Tuning a nanobody against a KTSC domain-containing protein

The target is a KTSC domain-containing protein: MKMKTQVVKKDYIVGCLFFMKKMRGEMMERTEVSSSNIESIGYDESKKILEIEFKRGDVYQYKDVPDNIFQNLLRASSHGKYFNVHIKDKYPTIKIN

The starting design is a 118-residue nanobody: QVQLVEYGGGSVQAGGYLRLSCVASGSTFRLNIMGWYRQAPGKERELVASILGLVSTKYADSVKGRFTISRDNAKNTVYLQMNSLKPEDTAVYYCAAREAYNGAETYWGQGTQVTVSS

Residues are numbered sequentially along each chain, not by an antibody scheme. Every structure and binding effect here comes from computation, and none from measurement.

The nanobody sits with CDR1 against a target helix. Its Phe29 and Asn32 meet the target's Gln71, Leu74 and Arg75, while its Arg30 forms salt bridges with the target's Glu45 and Asp67. In CDR2, Leu52, Val55 and Ser56 cover the target's Thr31, Val33, Ser34, Leu74, Ser77 and His79. In CDR3, Arg98 and Asn102 engage the target's Glu29, and Ala100 rests on its Phe70. Each design below mutates the best one so far, called the template, and is compared with it.

1. The predicted interaction between the target and the S56K variant suffers badly. The binder's Ser56 packs against the target's Val33 and Ser34, and hydrogen-bonds to the Ser34 backbone and to His79. With lysine, no reliable pose emerges. A long, charged side chain probably cannot fit where a small hydroxyl serves two close partners.

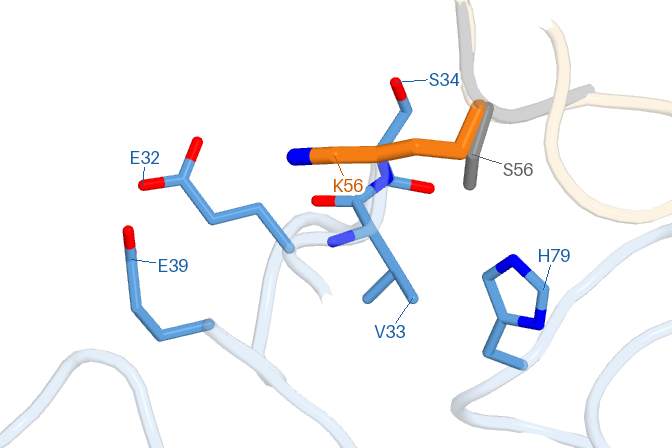
S56K laid onto the template's pose near the target's Val33, Ser34 and His79, with the old side chain gray, the new one orange and target residues blue. Only one of the repeated predictions is pictured each time, with dashes for its possible hydrogen bonds; the text counts only contacts that most of the models share.

2. What F29L does to predicted binding is weaken it. The binder's Phe29 lies against Gln71 and Arg75 of the target helix, and the leucine variant cannot be placed with confidence. Leucine is still hydrophobic, so the missing ingredient may be the flat ring, which suits the long side chains of glutamine and arginine.

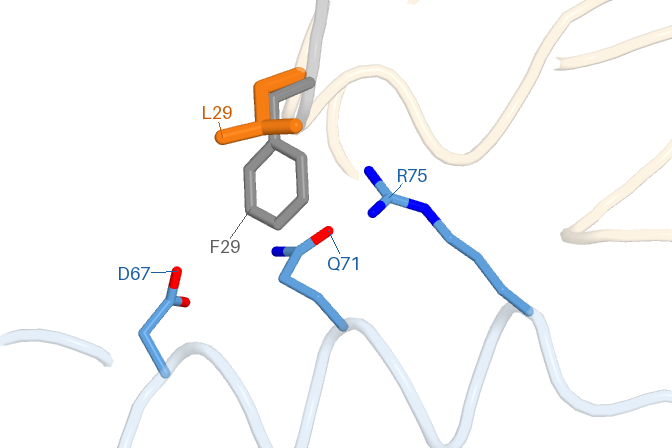
F29L laid onto the template's pose beside the target's Asp67, Gln71 and Arg75.

3. With N32Y, the modelled association of binder and target seems to deteriorate sharply. The binder's Asn32 hydrogen-bonds to the target's Gln71 and Arg75 and touches Leu74. Tyrosine leaves the pose uncertain, plausibly because a rigid ring is too bulky this close to the helix and cannot reproduce the amide's bonds.

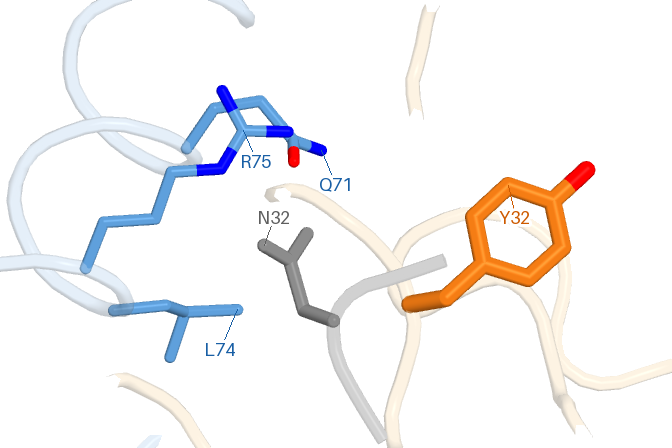
N32Y laid onto the template's pose at the target's Gln71, Leu74 and Arg75.

4. It seems that F29W+N32Q+I33H+Y101K, placed in the template, is very unfavorable to predicted binding. Two mutations alter the binder's contacts with the helix, at Phe29 and Asn32. The others replace Ile33, which grazes the target's Thr31, and Tyr101, which lies loosely near its Tyr43, Glu45 and Phe70. No dependable pose results, and the blame cannot be assigned to any one mutation.

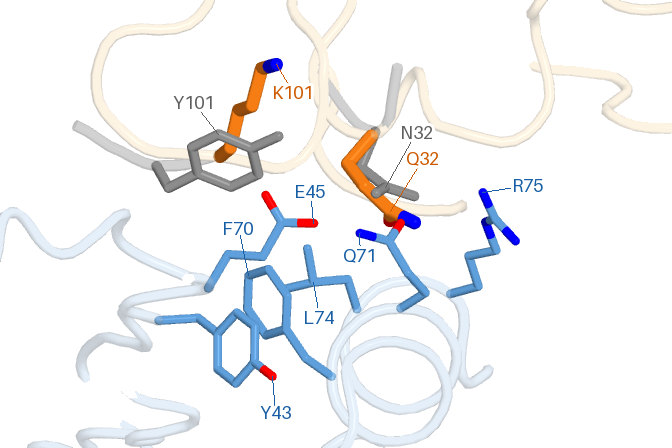
Y101K and N32Q laid onto the template's pose among the target's Tyr43, Glu45, Phe70, Gln71, Leu74 and Arg75.

5. The computed interaction between the target and the Y101N variant is essentially unaffected. Asparagine trades the light contacts of the binder's Tyr101 for a hydrogen bond to the target's Glu45. The ring apparently contributes little at this stage, or the new bond offsets its loss. The starting design remains the template.

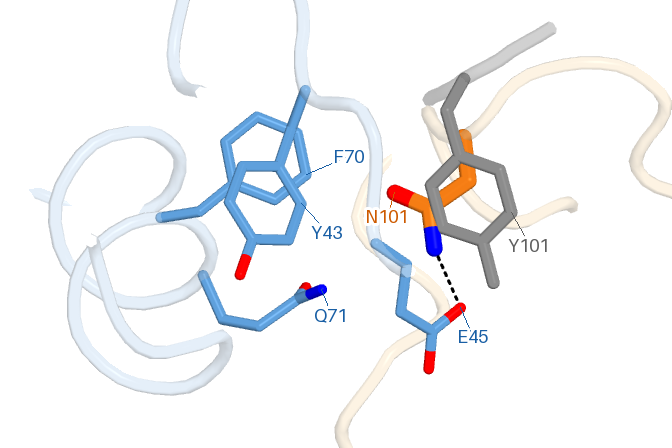
Y101N beside the target's Tyr43, Glu45, Phe70 and Gln71.

6. R30Q+L52A+G53D+S56G greatly weakens predicted binding. The binder loses the charge that pairs Arg30 with the target's Glu45 and Asp67, the bulk that Leu52 lays on Thr31 and Leu74, and the hydroxyl of Ser56. It also gains an acid near the target's Leu74 and Arg75. Any of these could explain why no convincing pose is found.

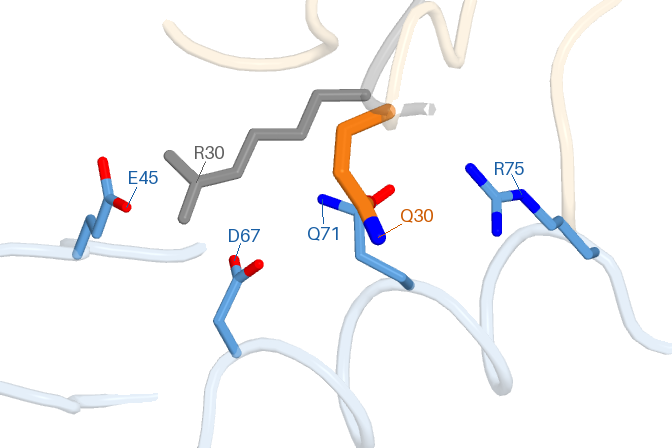
R30Q laid onto the template's pose near the target's Glu45, Asp67, Gln71 and Arg75.

7. With F29Y, the predicted association seems to improve. The binder's Tyr29 keeps the packing on the target's Gln71 and Arg75 and the backbone hydrogen bond to Arg75, and adds another hydrogen bond to that arginine. Elsewhere, the binder's Asn102 now touches the target's Met28. Together with the leucine result, this suggests that position 29 suits a ring, with a polar tip as a bonus. F29Y joins the template.

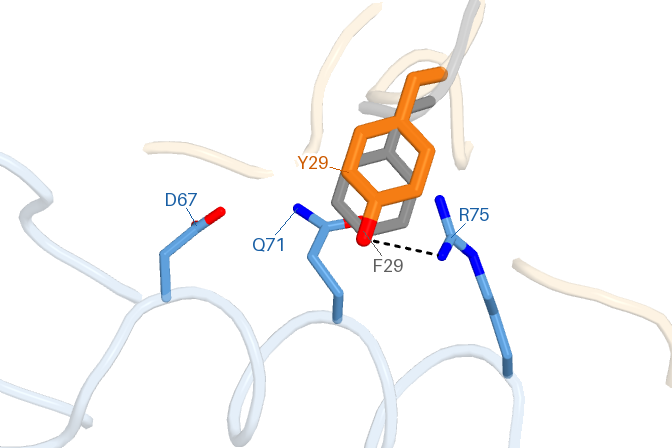
F29Y against the target's Asp67, Gln71 and Arg75.

8. N32F+G53T+V55I+N102S appears highly unfavorable to modelled binding. It puts a ring at binder position 32 again, enlarges Gly53 near the target's Leu74 and Val55 against its Ser77 and His79, and shortens Asn102, which bonds to the backbone of the target's Glu29. The pose becomes unreliable. Phe32 is a reasonable suspect given N32Y, but it is not tested alone.

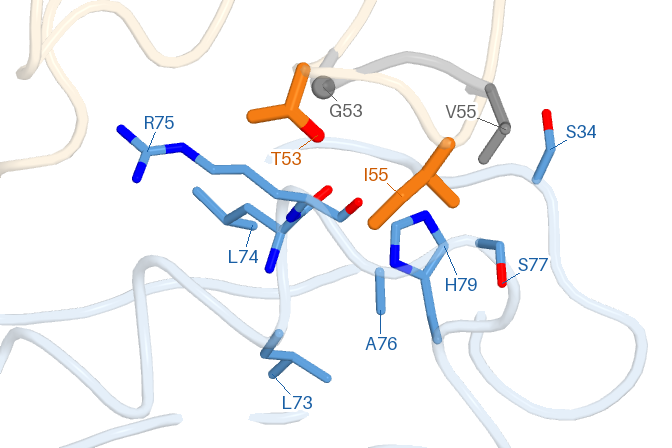
V55I and G53T laid onto the template's pose near the target's Leu74, Arg75, Ser77 and His79.

9. The predicted interaction between the target and the N32Q variant benefits. The binder's Gln32 gives up asparagine's hydrogen bond to the target's Arg75, but bonds to both the side chain and the backbone of Gln71 while still packing on Leu74. The binder's Arg30 also settles against Gln71. One extra methylene seems to position the amide better without the bulk of a ring. N32Q is carried forward, even though it was part of the unsuccessful design 4.

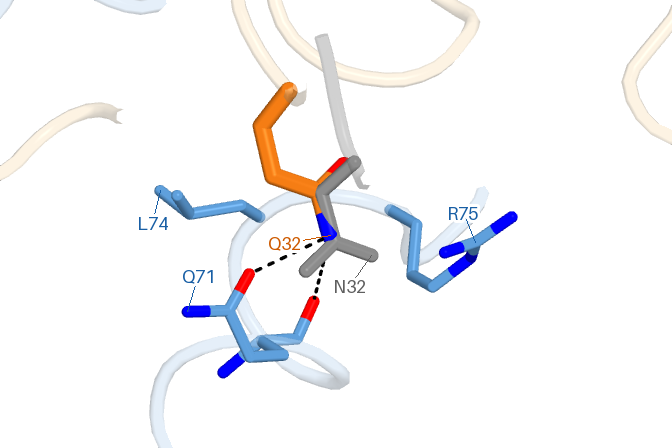
N32Q at the target's Gln71, Leu74 and Arg75.

10. What N102Q does to computed binding is weaken it. The binder's Asn102 packs on the target's Met28 and Glu29 and hydrogen-bonds to the Glu29 backbone. Glutamine keeps only the packing on Glu29. In this pose, the longer side chain may overshoot its backbone partner.

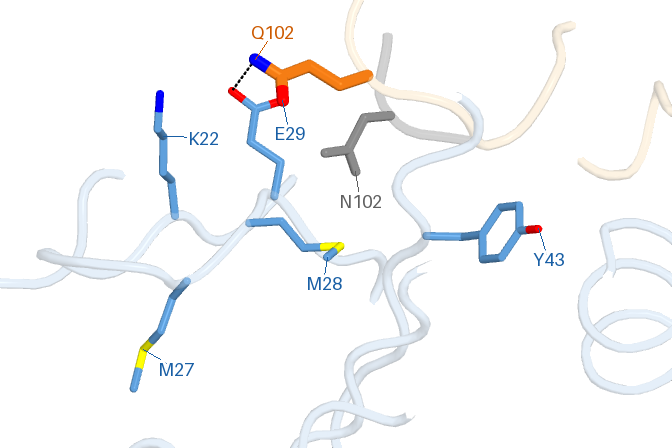
N102Q near the target's Met28, Glu29 and Tyr43.

11. With S50Y+L52I+Y101R+N102Q, the modelled association seems to improve. The pose shifts. The binder's Tyr101, which by now packs on the target's Tyr43, Glu45 and Phe70 and bonds to Asp67 and Gln71, gives way to an arginine that forms a salt bridge with Glu45. Gln102 now touches the target's Met28 and hydrogen-bonds to the Glu29 backbone, and its main chain pairs with that of Tyr43.

In CDR2, Ile52 keeps the target's Thr31 and Leu74 but loses Val33, Tyr50 only brushes Phe19 and Glu32, and Thr57 gains a backbone hydrogen bond to Ser34. One possible cost is that the binder's Glu99 approaches the like-charged Glu45. No single mutation can take the credit, though Gln102 evidently makes different contacts in different company. All four enter the template.

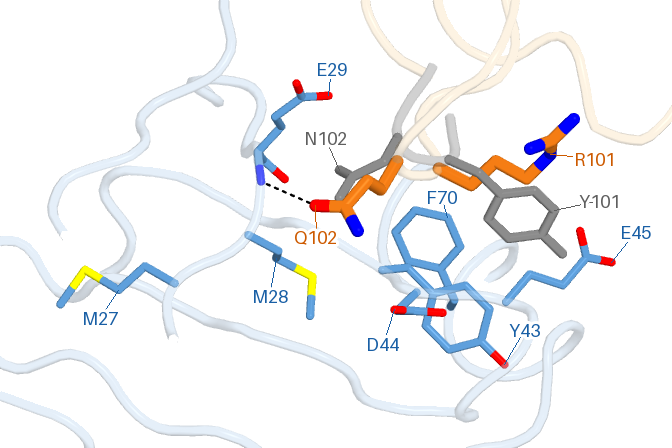
Y101R and N102Q among the target's Met28, Glu29, Tyr43, Glu45 and Phe70.

12. Placed in the template, L54R+R101N+Q102P+Y107W seems very unfavorable to predicted binding. The binder's Leu54 only grazes the target's Arg75, and Tyr107 has no steady contact. The other two mutations remove the arginine that pairs with the target's Glu45 and put proline, which lacks a backbone NH, where the main chain bonds to Tyr43. These are likely contributors, although no trustworthy pose is available to check.

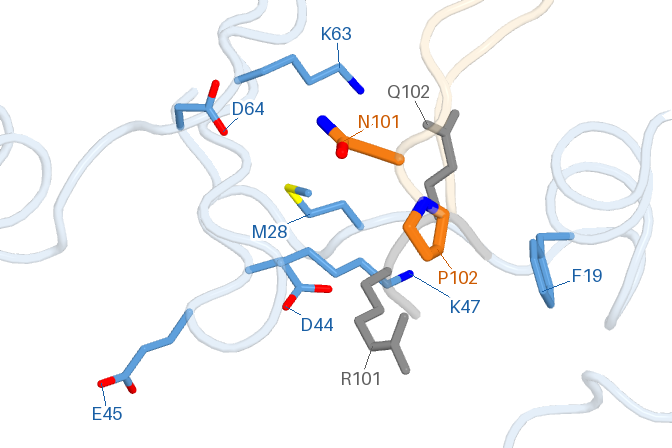
Q102P and R101N near the target's Met28, Asp44 and Glu45.

13. The modelled interaction between the target and the A100F variant suffers greatly. The binder's Ala100 touches only the target's Phe70, whereas phenylalanine also reaches Thr31 and Leu74. But the pose shifts, and despite some gains elsewhere, the binder's Ile33 loses Thr31, Ile52 loses Leu74 and Arg30 stops packing on Asp67. The ring appears to displace its neighbors from a surface they already cover.

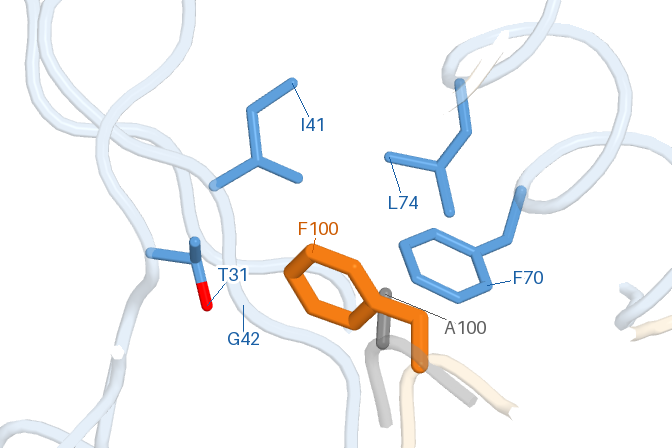
A100F against the target's Thr31, Phe70 and Leu74.

14. I33M weakens predicted binding by a wide margin. Both isoleucine and methionine at binder position 33 pack on the target's Thr31, so the contacts do not explain the loss. The pose does shift, perhaps because the compact, branched isoleucine helps hold it in place.

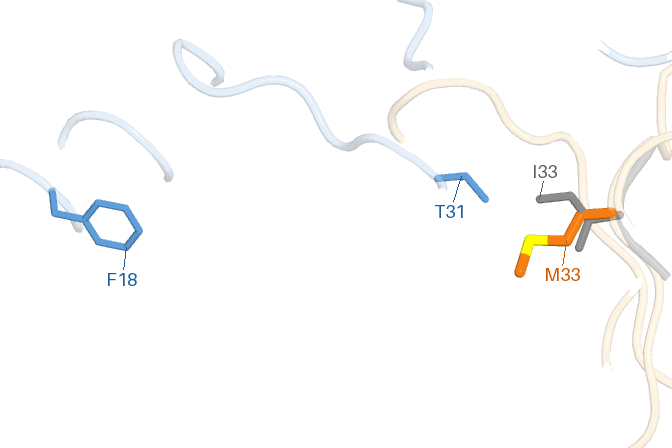
I33M near the target's Phe18 and Thr31.

15. With R30I+I33V+G53D+S56T, the computed association seems to deteriorate severely. The binder loses the salt bridge from Arg30 to the target's Asp67, trims Ile33 over Thr31, gains an acid near the helix and adds a methyl group at position 56, beside Ser34 and His79. The complex has no clear pose, and the four effects cannot be separated.

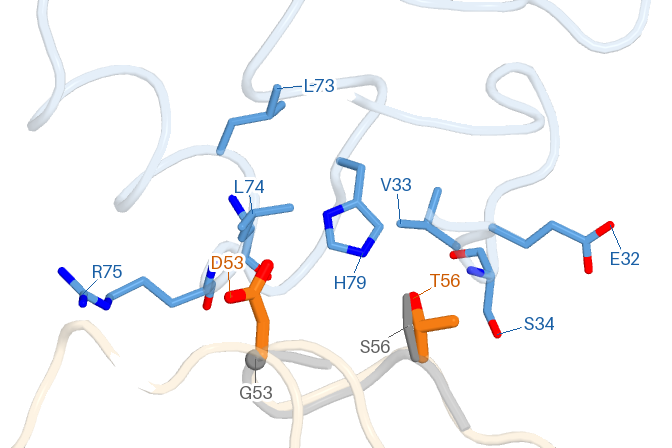
S56T and G53D laid onto the template's pose near the target's Val33, Ser34, Leu74, Arg75 and His79.

16. Y29Q+L54P+Q102F+Y107R looks strongly unfavorable to predicted binding. The binder's Phe102 spreads over the target's Lys22, Met28, Glu29 and Asp44 but loses the bond to the Glu29 backbone. Pro54 packs on the target's Arg75, and Arg107 makes no steady contact. Gln29 only skims Arg75, where tyrosine lay against both it and Gln71. As the pose shifts, the binder's Arg30 gains a salt bridge to Glu45 but stops packing on Asp67 and Gln71. A looser hold on the helix may outweigh the gains, though no mutation is isolated.

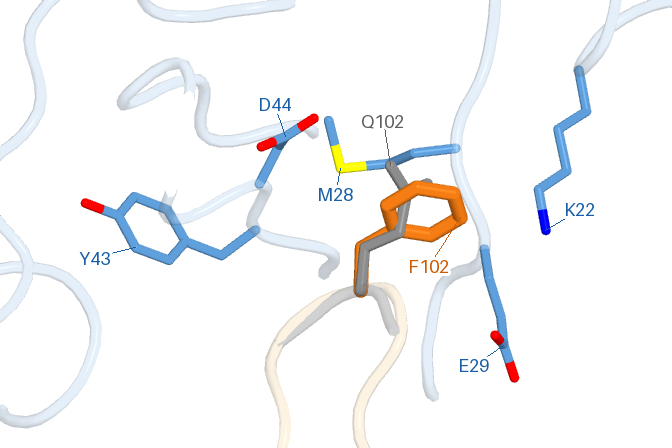
Q102F among the target's Lys22, Met28, Glu29, Tyr43 and Asp44.

17. The predicted interaction between the target and the R101L variant suffers heavily. Leucine packs on the target's Tyr43 and Phe70 but forfeits the salt bridge to Glu45. The pose shifts, and although the binder's Arg30 picks up Glu45, its Ile33 and Ile52 lose their contacts with Thr31 and Leu74. Since tyrosine and asparagine served about equally in the starting design, charge may not always be needed here, but this template seems to depend on the arginine.

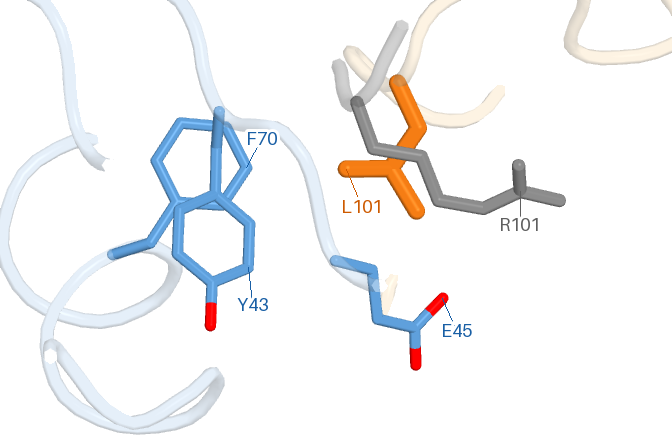
R101L beside the target's Tyr43, Glu45 and Phe70.

The best overall is design 11, which carries F29Y+N32Q+S50Y+L52I+Y101R+N102Q. It has a confidently modelled interface and is predicted to bind far better than the starting design.

Its sequence is: QVQLVEYGGGSVQAGGYLRLSCVASGSTYRLQIMGWYRQAPGKERELVAYIIGLVSTKYADSVKGRFTISRDNAKNTVYLQMNSLKPEDTAVYYCAAREARQGAETYWGQGTQVTVSS

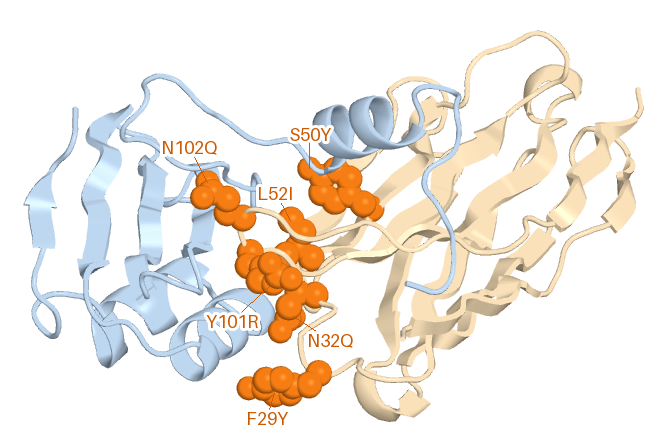
The whole final complex, with the target pale blue, the binder pale orange and the side chains that differ from the start as orange spheres.

So what does this target want? Along its helix, the predictions favor an aromatic ring at binder position 29, preferably tyrosine, against Gln71 and Arg75, and a flexible amide at 32, preferably glutamine, to bond with Gln71. The acidic Asp67 and Glu45 are met by the binder's Arg30 and Arg101, although Arg30 is only ever changed alongside other residues.

Over the target's Thr31, Phe70 and Leu74, the predictions favor modest hydrophobic side chains: Ile33, Ala100, and isoleucine or leucine at 52. Position 56 suits a small serine that bonds to Ser34 and His79, and 102 suits an amide that reaches the Glu29 backbone, with the preferred length depending on its surroundings. The final model also places the binder's Tyr37 on the target's Val14 and Leu17 and pairs its Lys58 with Glu32, but neither position is tested.

The predictions argue against rings at 32 and 100, lysine at 56, methionine at 33, and leucine at 29 or 101. Extra contacts at one position are a poor trade when they pull the rest of the binder out of place.